# Editing a minibinder against an L,D-transpeptidase

The target is an L,D-transpeptidase from Actinomycetospora.

Target sequence: MNGEDRPVRPRPGRWTARLGAVGTACAATLALGLGTASAQPTAAPAPATTPGTPCAATAKACLDLSGRTAWLTDGAGHVVAGPFAARGGTSRAPTPVGTFTVEKKVKNYWSKEFDAPMPNAVFFQPGIAFHEDSTRIPSNGCVHLSWSASQQFYNALKPGDPVQVVS

Starting binder: MDFKQKDPESYKFEKDGFVVFLKRDQDAPEEENLPLAFAFKEDDEDGNFVPLDVNTSDKEEAGKIAYEKAVEILGNQ

The predicted pose of the binder on its target:
């Protein structure tokens, strides 16, 4: 029967091996104990962001609410997938801004509160998830993704993974 | 079928305890305009739905196919 055969399947990863000749140069530096040190103010380093996104390098999911864009990232400063169209809530029902963690995933979640399916749901706040729905229409706080983007989020993210939402 | 528009891009139909949603598929090529279809049984305490392939851009035909598949798949649970 074909009616249930729209599986949420991970896309197979495609890795091309890259030959990089990486020379390791370890320079031993002699410690000189005679330097006079001027006091220099040490500015707190700005949080490192994953290039191409507005989120910290530690994030594994990045959502730019005003830019209506989301990414999957590797937690080490690299984009894994994206940009994806993404749509959050309204000012009356906002998507929360900040850093969160994935709480749970539900593949075929039906929301009784909103009387609607939430496919490929990845929750990062109580009642707030990434899931498939129209990215042209604001949500009630959840984060709408296309079908293919929501599958990638669902397959890549695990409970405990950092999610960052910026305004 | 007597679909009710849920929002500008989605439609809902209920019959005999089955609920069918048709939604725009943003990944589909514009010329194909194939919808996403989902079905749910109202008395399902676990809150699960099934995705359905309807393979037609005609809303009425898609709805008929989705409902028939929903009855077949969910009616046997």
């Amino acid at each position: 029967m074909n009616g249930e055969d729209r599986p949420v399947r991970p896309r197979p990863g495609r890795w091309t091996a890259r030959l990089g000749a990486v020379g390791t140069a370890c320079a031993a530096t002699l410690a000189l104990g005679l330097g006079t040190a001027s006091a220099q103010p040490t500015a707190a380093p700005a949080p490192a962001t994953t290039p191409g996104t507005p989120c910290a390098a530690t994030a594994k999911a990045c959502l730019d609410l005003s830019g209506r864009t989301a990414w999957l990232t590797d937690g080490a400063g690299h984009v894994v997938a994206g940009p994806f169209a993404a749509r959050g809530g309204t000012s009356r029902a906002p998507t929360p801004v900040g850093t969160f963690t994935v709480e749970k995933k539900v593949k075929n979640y039906w929301s009784k509160e909103f009387d609607a399916p939430m496919p490929n749901a990845v929750f990062f706040q109580p009642g707030i998830a990434f899931h498939e729905d129209s990215t042209r229409i604001p949500s009630n706080g959840c984060v709408h993704l296309s079908w293919s983007a929501s599958q990638q989020f669902y397959n890549a993210l695990k409970p405990g993974d950092p999610v960052q939402v910026v305004s | 079928m007597d679909f009710k528009q849920k929002d500008p891009e989605s439609y809902k139909f209920e019959k005999d305890g089955f609920v069918v949603f048709l939604k725009r598929d943003q990944d589909a090529p514009e010329e194909e305009n194939l919808p996403l279809a989902f079905a749910f049984k109202e008395d399902d305490e676990d809150g699960n739905f099934v995705p359905l392939d309807v393979n037609t851009s005609d809303k009425e035909e898609a709805g008929k196919i989705a409902y028939e598949k929903a009855v077949e798949i969910l009616g046997n649970q």

Every structure here, and every gain, loss or lack of change in binding, is computed rather than measured.

## Round 1: G47N

The starting binder is the first working design. Its loop residue Gly47 forms a backbone-to-backbone hydrogen bond with target Trp110. Would G47N hurt the binder's grip?

Result: No, predicted binding holds steady, and Gly47 stays. Asn47 keeps the backbone bond, packs against target Tyr109 and Lys112, and hydrogen-bonds to Lys112, but these additions apparently count for little.

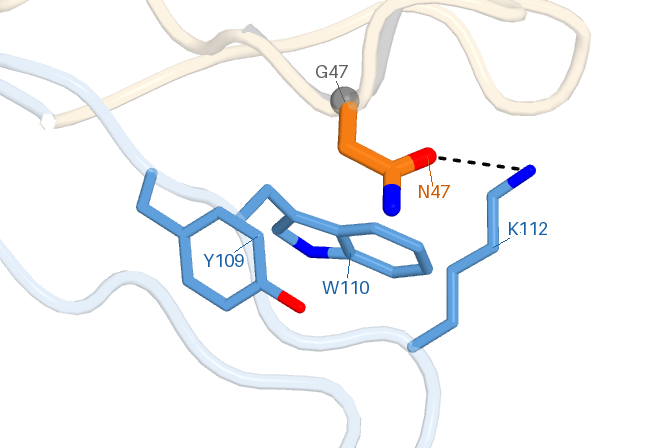
G47N beside target Tyr109, Trp110 and Lys112, with the old residue gray, the new one orange and the target blue. Dashes in these pictures mark polar contacts in a single prediction; only those that persist from model to model count as bonds in the text.

## Round 2: Q26E

Binder Gln26, in a loop, rests against target Thr135 and hydrogen-bonds to its backbone and side chain. What would you expect Q26E to do to binding, if anything?

Result: Strengthen it, by prediction, so Q26E is carried forward. Glu26 keeps those contacts and also reaches target Ser146, while binder Asp27 stops packing against target Ser148. A charged carboxylate may accept the hydrogen bonds more strongly than an amide.

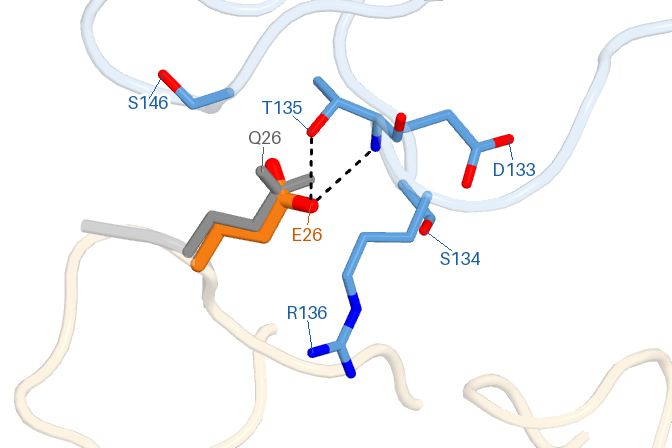
Q26E with target Asp133, Ser134, Thr135, Arg136 and Ser146.

## Round 3: E9D and N48S

In the binder's loops, Glu9 hydrogen-bonds to target Ser134, forms a salt bridge with Arg136 and touches Ile137, while binder Asn48 only grazes target Val106, Asn108 and Trp110. Do E9D and N48S reduce affinity?

Result: No, they raise predicted affinity, and both are kept. Asp9 lacks the salt bridge in this model but keeps the other contacts and nestles against Ser134. Ser48 stays peripheral, and binder Asp27 loses its hydrogen bond to target Ser146. The shorter acid may fit better, though neither edit is tested alone.

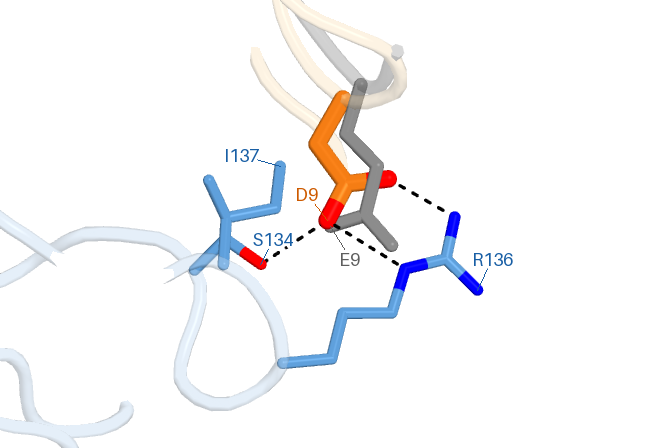
E9D with target Ser134, Arg136 and Ile137.

## Round 4: D2E

Binder Asp2 lies in a loop with no lasting target contact. Is the binder worse after D2E than the working design?

Result: No, it is predicted to bind about the same, and Asp2 stays. Glu2 also finds no steady partner, which probably explains the tie. Elsewhere, binder Lys23 gains a hydrogen bond to the backbone of target Pro117.

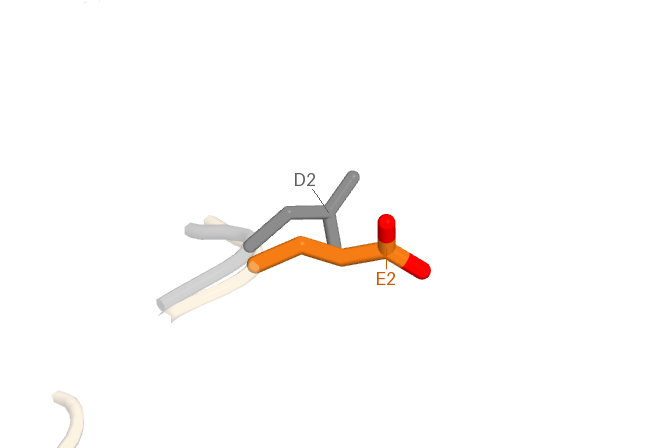
D2E, with no target residue near enough to draw.

## Round 5: G47M and F49W

Binder Gly47 and Phe49 make backbone hydrogen bonds with target Trp110 and Asn108, respectively. Phe49, also a loop residue, lies against target Asn108, Tyr109, Pro117 and Pro119. Do G47M and F49W weaken or strengthen the grip?

Result: They greatly weaken the modelled grip and are dropped. The binder shifts, losing both backbone bonds, the Tyr109 contact and some packing by its own Val19, Phe21 and Leu36. Added bulk at either position may pry this loop off the target's strand.

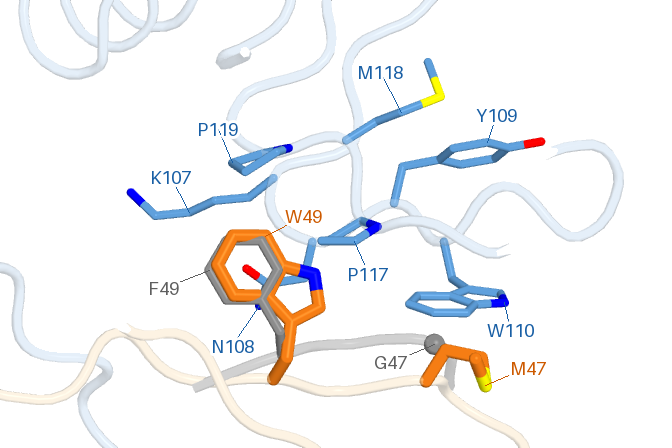
G47M and F49W near target Asn108, Tyr109, Trp110, Pro117 and Pro119, with the old binder laid onto the new pose.

## Round 6: K23I and F38M

On the binder's third strand, Lys23 forms salt bridges with target Glu132 and Asp133. On its fourth, Phe38 sits against target Pro117, Pro119 and Trp147. What do K23I and F38M do to the interaction?

Result: They loosen it sharply in the prediction and are discarded. The variant cannot be placed reliably, so its contacts are unknown. Removing both a charge and an aromatic ring plausibly costs two anchors.

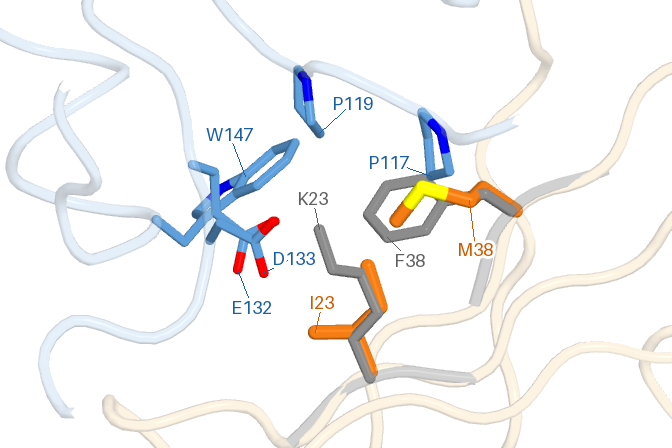
K23I and F38M laid onto the earlier design's pose, near target Pro117, Pro119, Glu132, Asp133 and Trp147.

## Round 7: D7S

Asp7, on the binder's first strand, touches target Ile137 and lies near the like charge of target Asp133. Would D7S hurt the grip?

Result: No, binding is expected to hold steady, and Asp7 stays. Ser7 only brushes Ile137, while gains elsewhere include a salt bridge from binder Lys6 to target Asp115. Relief from repulsion may offset the lost packing.

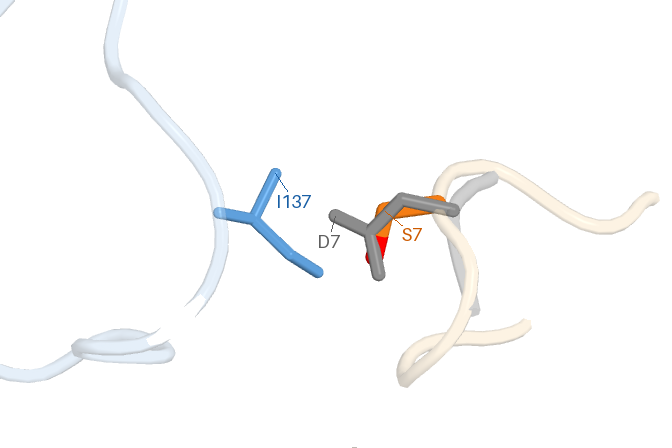
D7S beside target Ile137.

## Round 8: F38Y

Binder Phe38 meets the nonpolar rings of target Pro117, Pro119 and Trp147. What would you expect from F38Y, which adds a hydroxyl?

Result: Predicted binding is much weaker, so Phe38 stays. Tyr38 retains the packing and adds a hydrogen bond to target Glu132, so the contacts do not explain the loss. Stripping water from the hydroxyl may cost more than that bond repays.

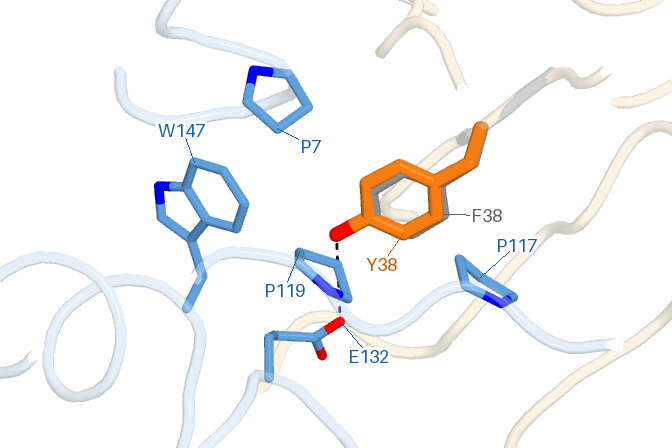
F38Y near target Pro117, Pro119, Glu132 and Trp147, with the old binder laid onto the new pose.

## Round 9: K23M and F38M

Binder Lys23 pairs with target Glu132 and Asp133, and binder Phe38 covers target Pro117, Pro119 and Trp147. Do K23M and F38M reduce affinity?

Result: Yes, computed affinity falls steeply, and neither is kept. Met23 touches Asp133 but cannot form salt bridges, and Met38 reaches only Pro117. The binder shifts, bringing its Asp25 and Leu36 against target Arg14. Lost charge pairing and lost ring packing may both contribute.

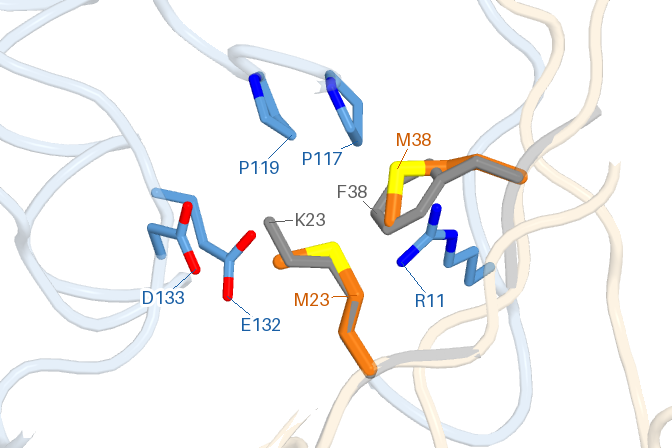
K23M and F38M near target Arg11, Pro117, Pro119, Glu132 and Asp133, with the old binder laid onto the new pose.

## Round 10: F38M

This time binder Phe38, the partner of target Pro117, Pro119 and Trp147, changes alone. Is the binder worse after F38M than the working design?

Result: Yes, it is predicted to bind worse, and Phe38 stays. Met38 holds the prolines but loses Trp147, and binder Val19 and Phe21 leave target Trp110. A flexible chain seems a poor substitute for a flat ring. The larger losses in rounds 6 and 9 suggest that replacing binder Lys23 carries its own cost.

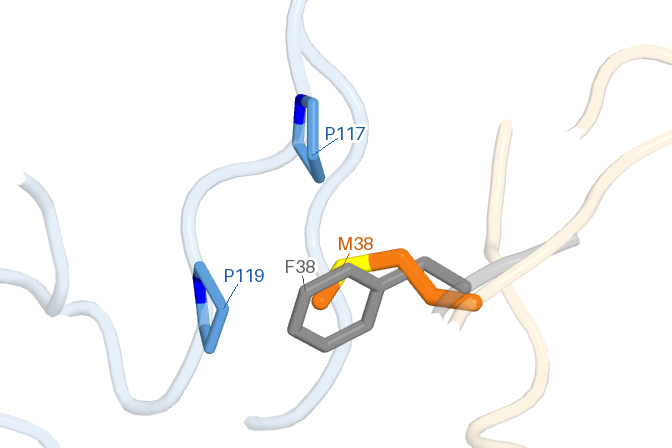
F38M near target Pro117 and Pro119, with the old binder laid onto the new pose.

## Round 11: E26D

Binder Glu26 hydrogen-bonds to target Thr135 and packs against it and Ser146. Does E26D weaken or strengthen the grip?

Result: It greatly weakens the predicted grip, so Glu26 stays. Asp26 has the same partners, leaving the drop unexplained by contacts. Since glutamine and glutamate both fare better, the longer side chain may reach Thr135 with less strain.

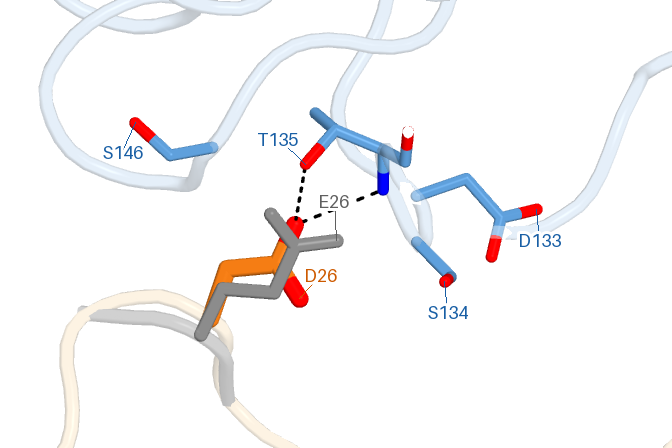
E26D near target Asp133, Ser134, Thr135 and Ser146, with the old binder laid onto the new pose.

## Round 12: D9W

Binder Asp9 hydrogen-bonds to target Ser134 and sits against it and Ile137. What does D9W do to the interaction?

Result: It loosens the modelled interaction severely and is dropped. Trp9 trades those contacts for packing against target Arg136. This spot appears to suit a compact hydrogen-bond acceptor better than a bulky indole.

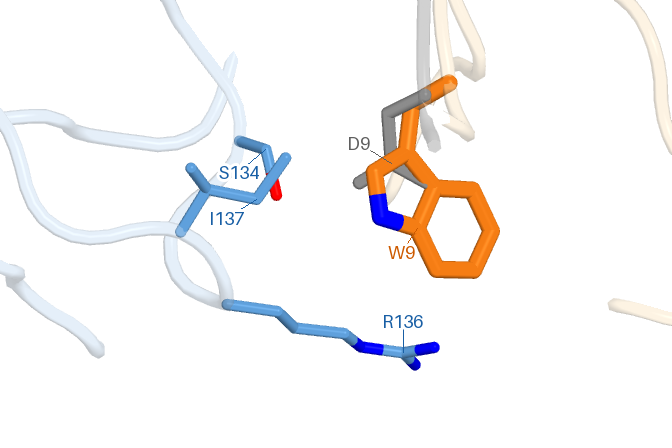
D9W with target Ser134, Arg136 and Ile137.

## Round 13: R24Y

Binder Arg24, in a loop, lies near target Arg136, another positive charge. Would R24Y hurt the grip?

Result: Yes, predicted binding is far weaker, and Arg24 stays. No dependable arrangement of the complex emerges, so the cause is unclear. Nearby like charges are not, by themselves, sufficient reason to replace a residue.

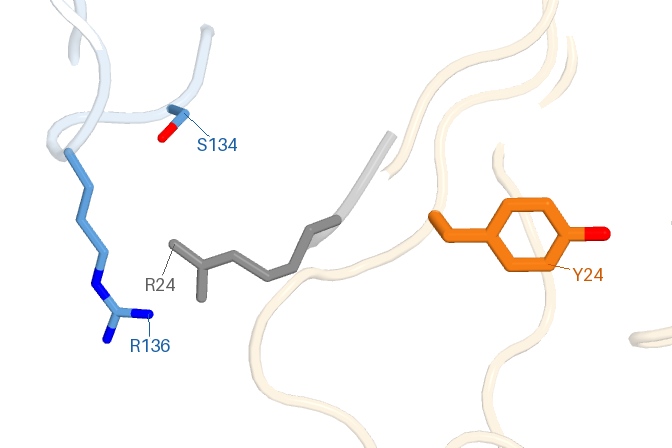
R24Y with target Ser134 and Arg136.

## Round 14: D27H

The binder's loop residue Asp27 hydrogen-bonds to the backbone of target Trp147 and Ser148. What would you expect D27H to do to binding?

Result: Weaken it greatly, by prediction, so Asp27 stays. The variant's placement is too uncertain to assign contacts. Those target residues begin a helix, where aspartate can cap exposed backbone NH groups, a job histidine probably does poorly.

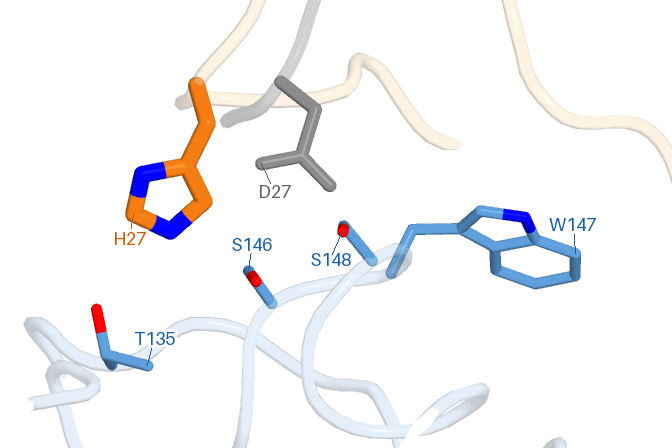
D27H with target Thr135, Ser146, Trp147 and Ser148.

## Round 15: K23Y and F40T

Binder Lys23 bridges target Glu132 and Asp133, while Phe40, on the binder's fourth strand, leans on target Trp110. Do K23Y and F40T reduce affinity?

Result: Yes, predicted affinity drops sharply, and both are discarded. Tyr23 touches target Pro117 and Asp133 and hydrogen-bonds to the Pro117 backbone, but the salt bridges vanish. Thr40 still meets Trp110. The lost charge, the smaller side chain at 40, or both could be responsible.

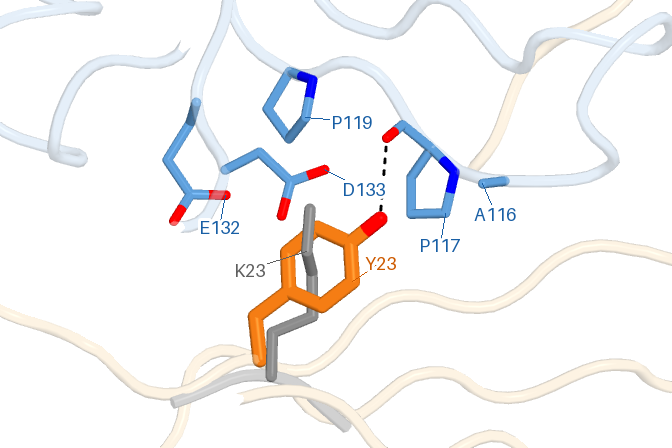
K23Y with target Ala116, Pro117, Pro119, Glu132 and Asp133.

## Round 16: K23R

Binder Lys23 offers its amino group to the carboxylates of target Glu132 and Asp133. Is the binder worse after K23R than the working design?

Result: No, it is predicted to bind better, and K23R is carried forward. Arg23 keeps both salt bridges, packs against Asp133 and hydrogen-bonds to the backbone of target Pro117 and Glu132. Binder Lys12 also gains packing with target Asp115. The broad guanidinium group likely helps by serving the acids and the backbone at once.

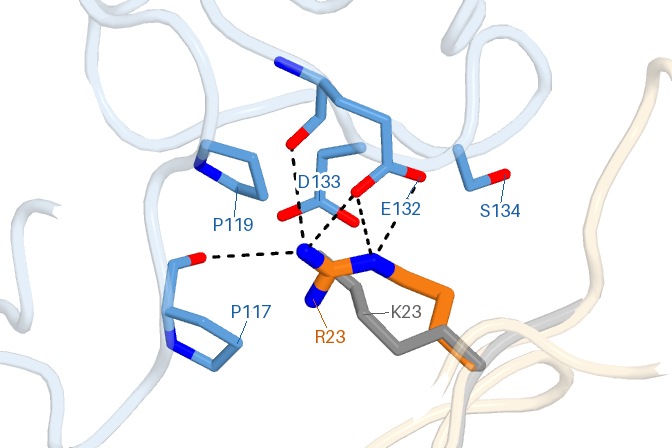
K23R with target Pro117, Pro119, Glu132, Asp133 and Ser134.

## Round 17: D7E

Binder Asp7 still rests on target Ile137, near target Asp133. Does D7E weaken or strengthen the grip?

Result: It weakens the computed grip, so Asp7 stays. Glu7 scarcely reaches Ile137, and binder Asp9 loses its hold on target Ser134 and Ile137. Since serine at 7 gives up the same packing harmlessly, the disturbance of Asp9 is the likelier cause.

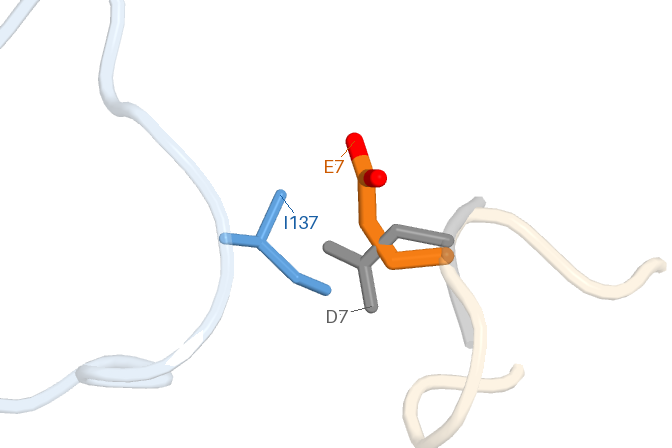
D7E beside target Ile137.

## Round 18: R23Y and F49W

Binder Arg23 engages target Pro117, Glu132 and Asp133. Binder Phe49 bonds to the backbone of target Asn108 and lies against it, Tyr109, Pro117 and Pro119. What do R23Y and F49W do to the interaction?

Result: They are predicted to loosen it greatly, and neither is kept. The model yields no trustworthy placement. Lost salt bridges and an oversized ring are both plausible causes, but neither edit is ever tested alone.

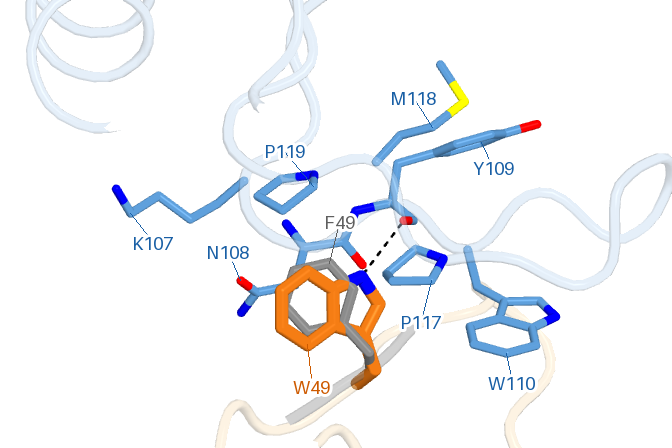
F49W near target Asn108, Tyr109, Trp110, Pro117 and Pro119.

## What this target wants

The best design overall carries E9D, K23R, Q26E and N48S. It is predicted to bind far better than the start, with a confidently modelled interface.

Final binder: MDFKQKDPDSYKFEKDGFVVFLRRDEDAPEEENLPLAFAFKEDDEDGSFVPLDVNTSDKEEAGKIAYEKAVEILGNQ

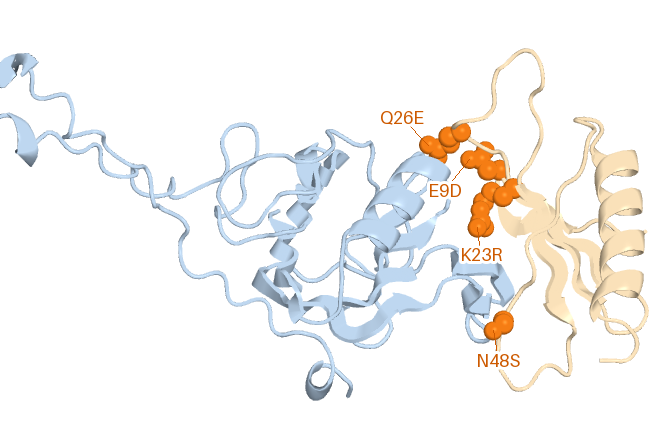
The whole final complex, with the target pale blue, the binder pale orange and side chains that differ from the start as orange spheres.

The predictions favor a nonpolar core, with phenylalanine at binder position 38 against target Pro117, Pro119 and Trp147. Binder Val19, Phe21 and Phe40 cover target Trp110, while binder Gly47 and Phe49 pair with the target's backbone.

Around that core, they favor precisely sized polar groups on the binder: arginine at 23 for target Glu132 and Asp133, glutamate at 26 for target Thr135, and aspartate at 27 for the start of the target helix. Aspartate at 9 suits target Ser134 and, in the final model, also pairs with target Arg136.

They disfavor tyrosine or methionine at 38, tryptophan at 9, tyrosine at 24 and histidine at 27, as well as the paired edits that remove the charge at 23 or enlarge 47 and 49. Even a single methylene matters, since shortening binder Glu26 or lengthening binder Asp7 lowers predicted binding.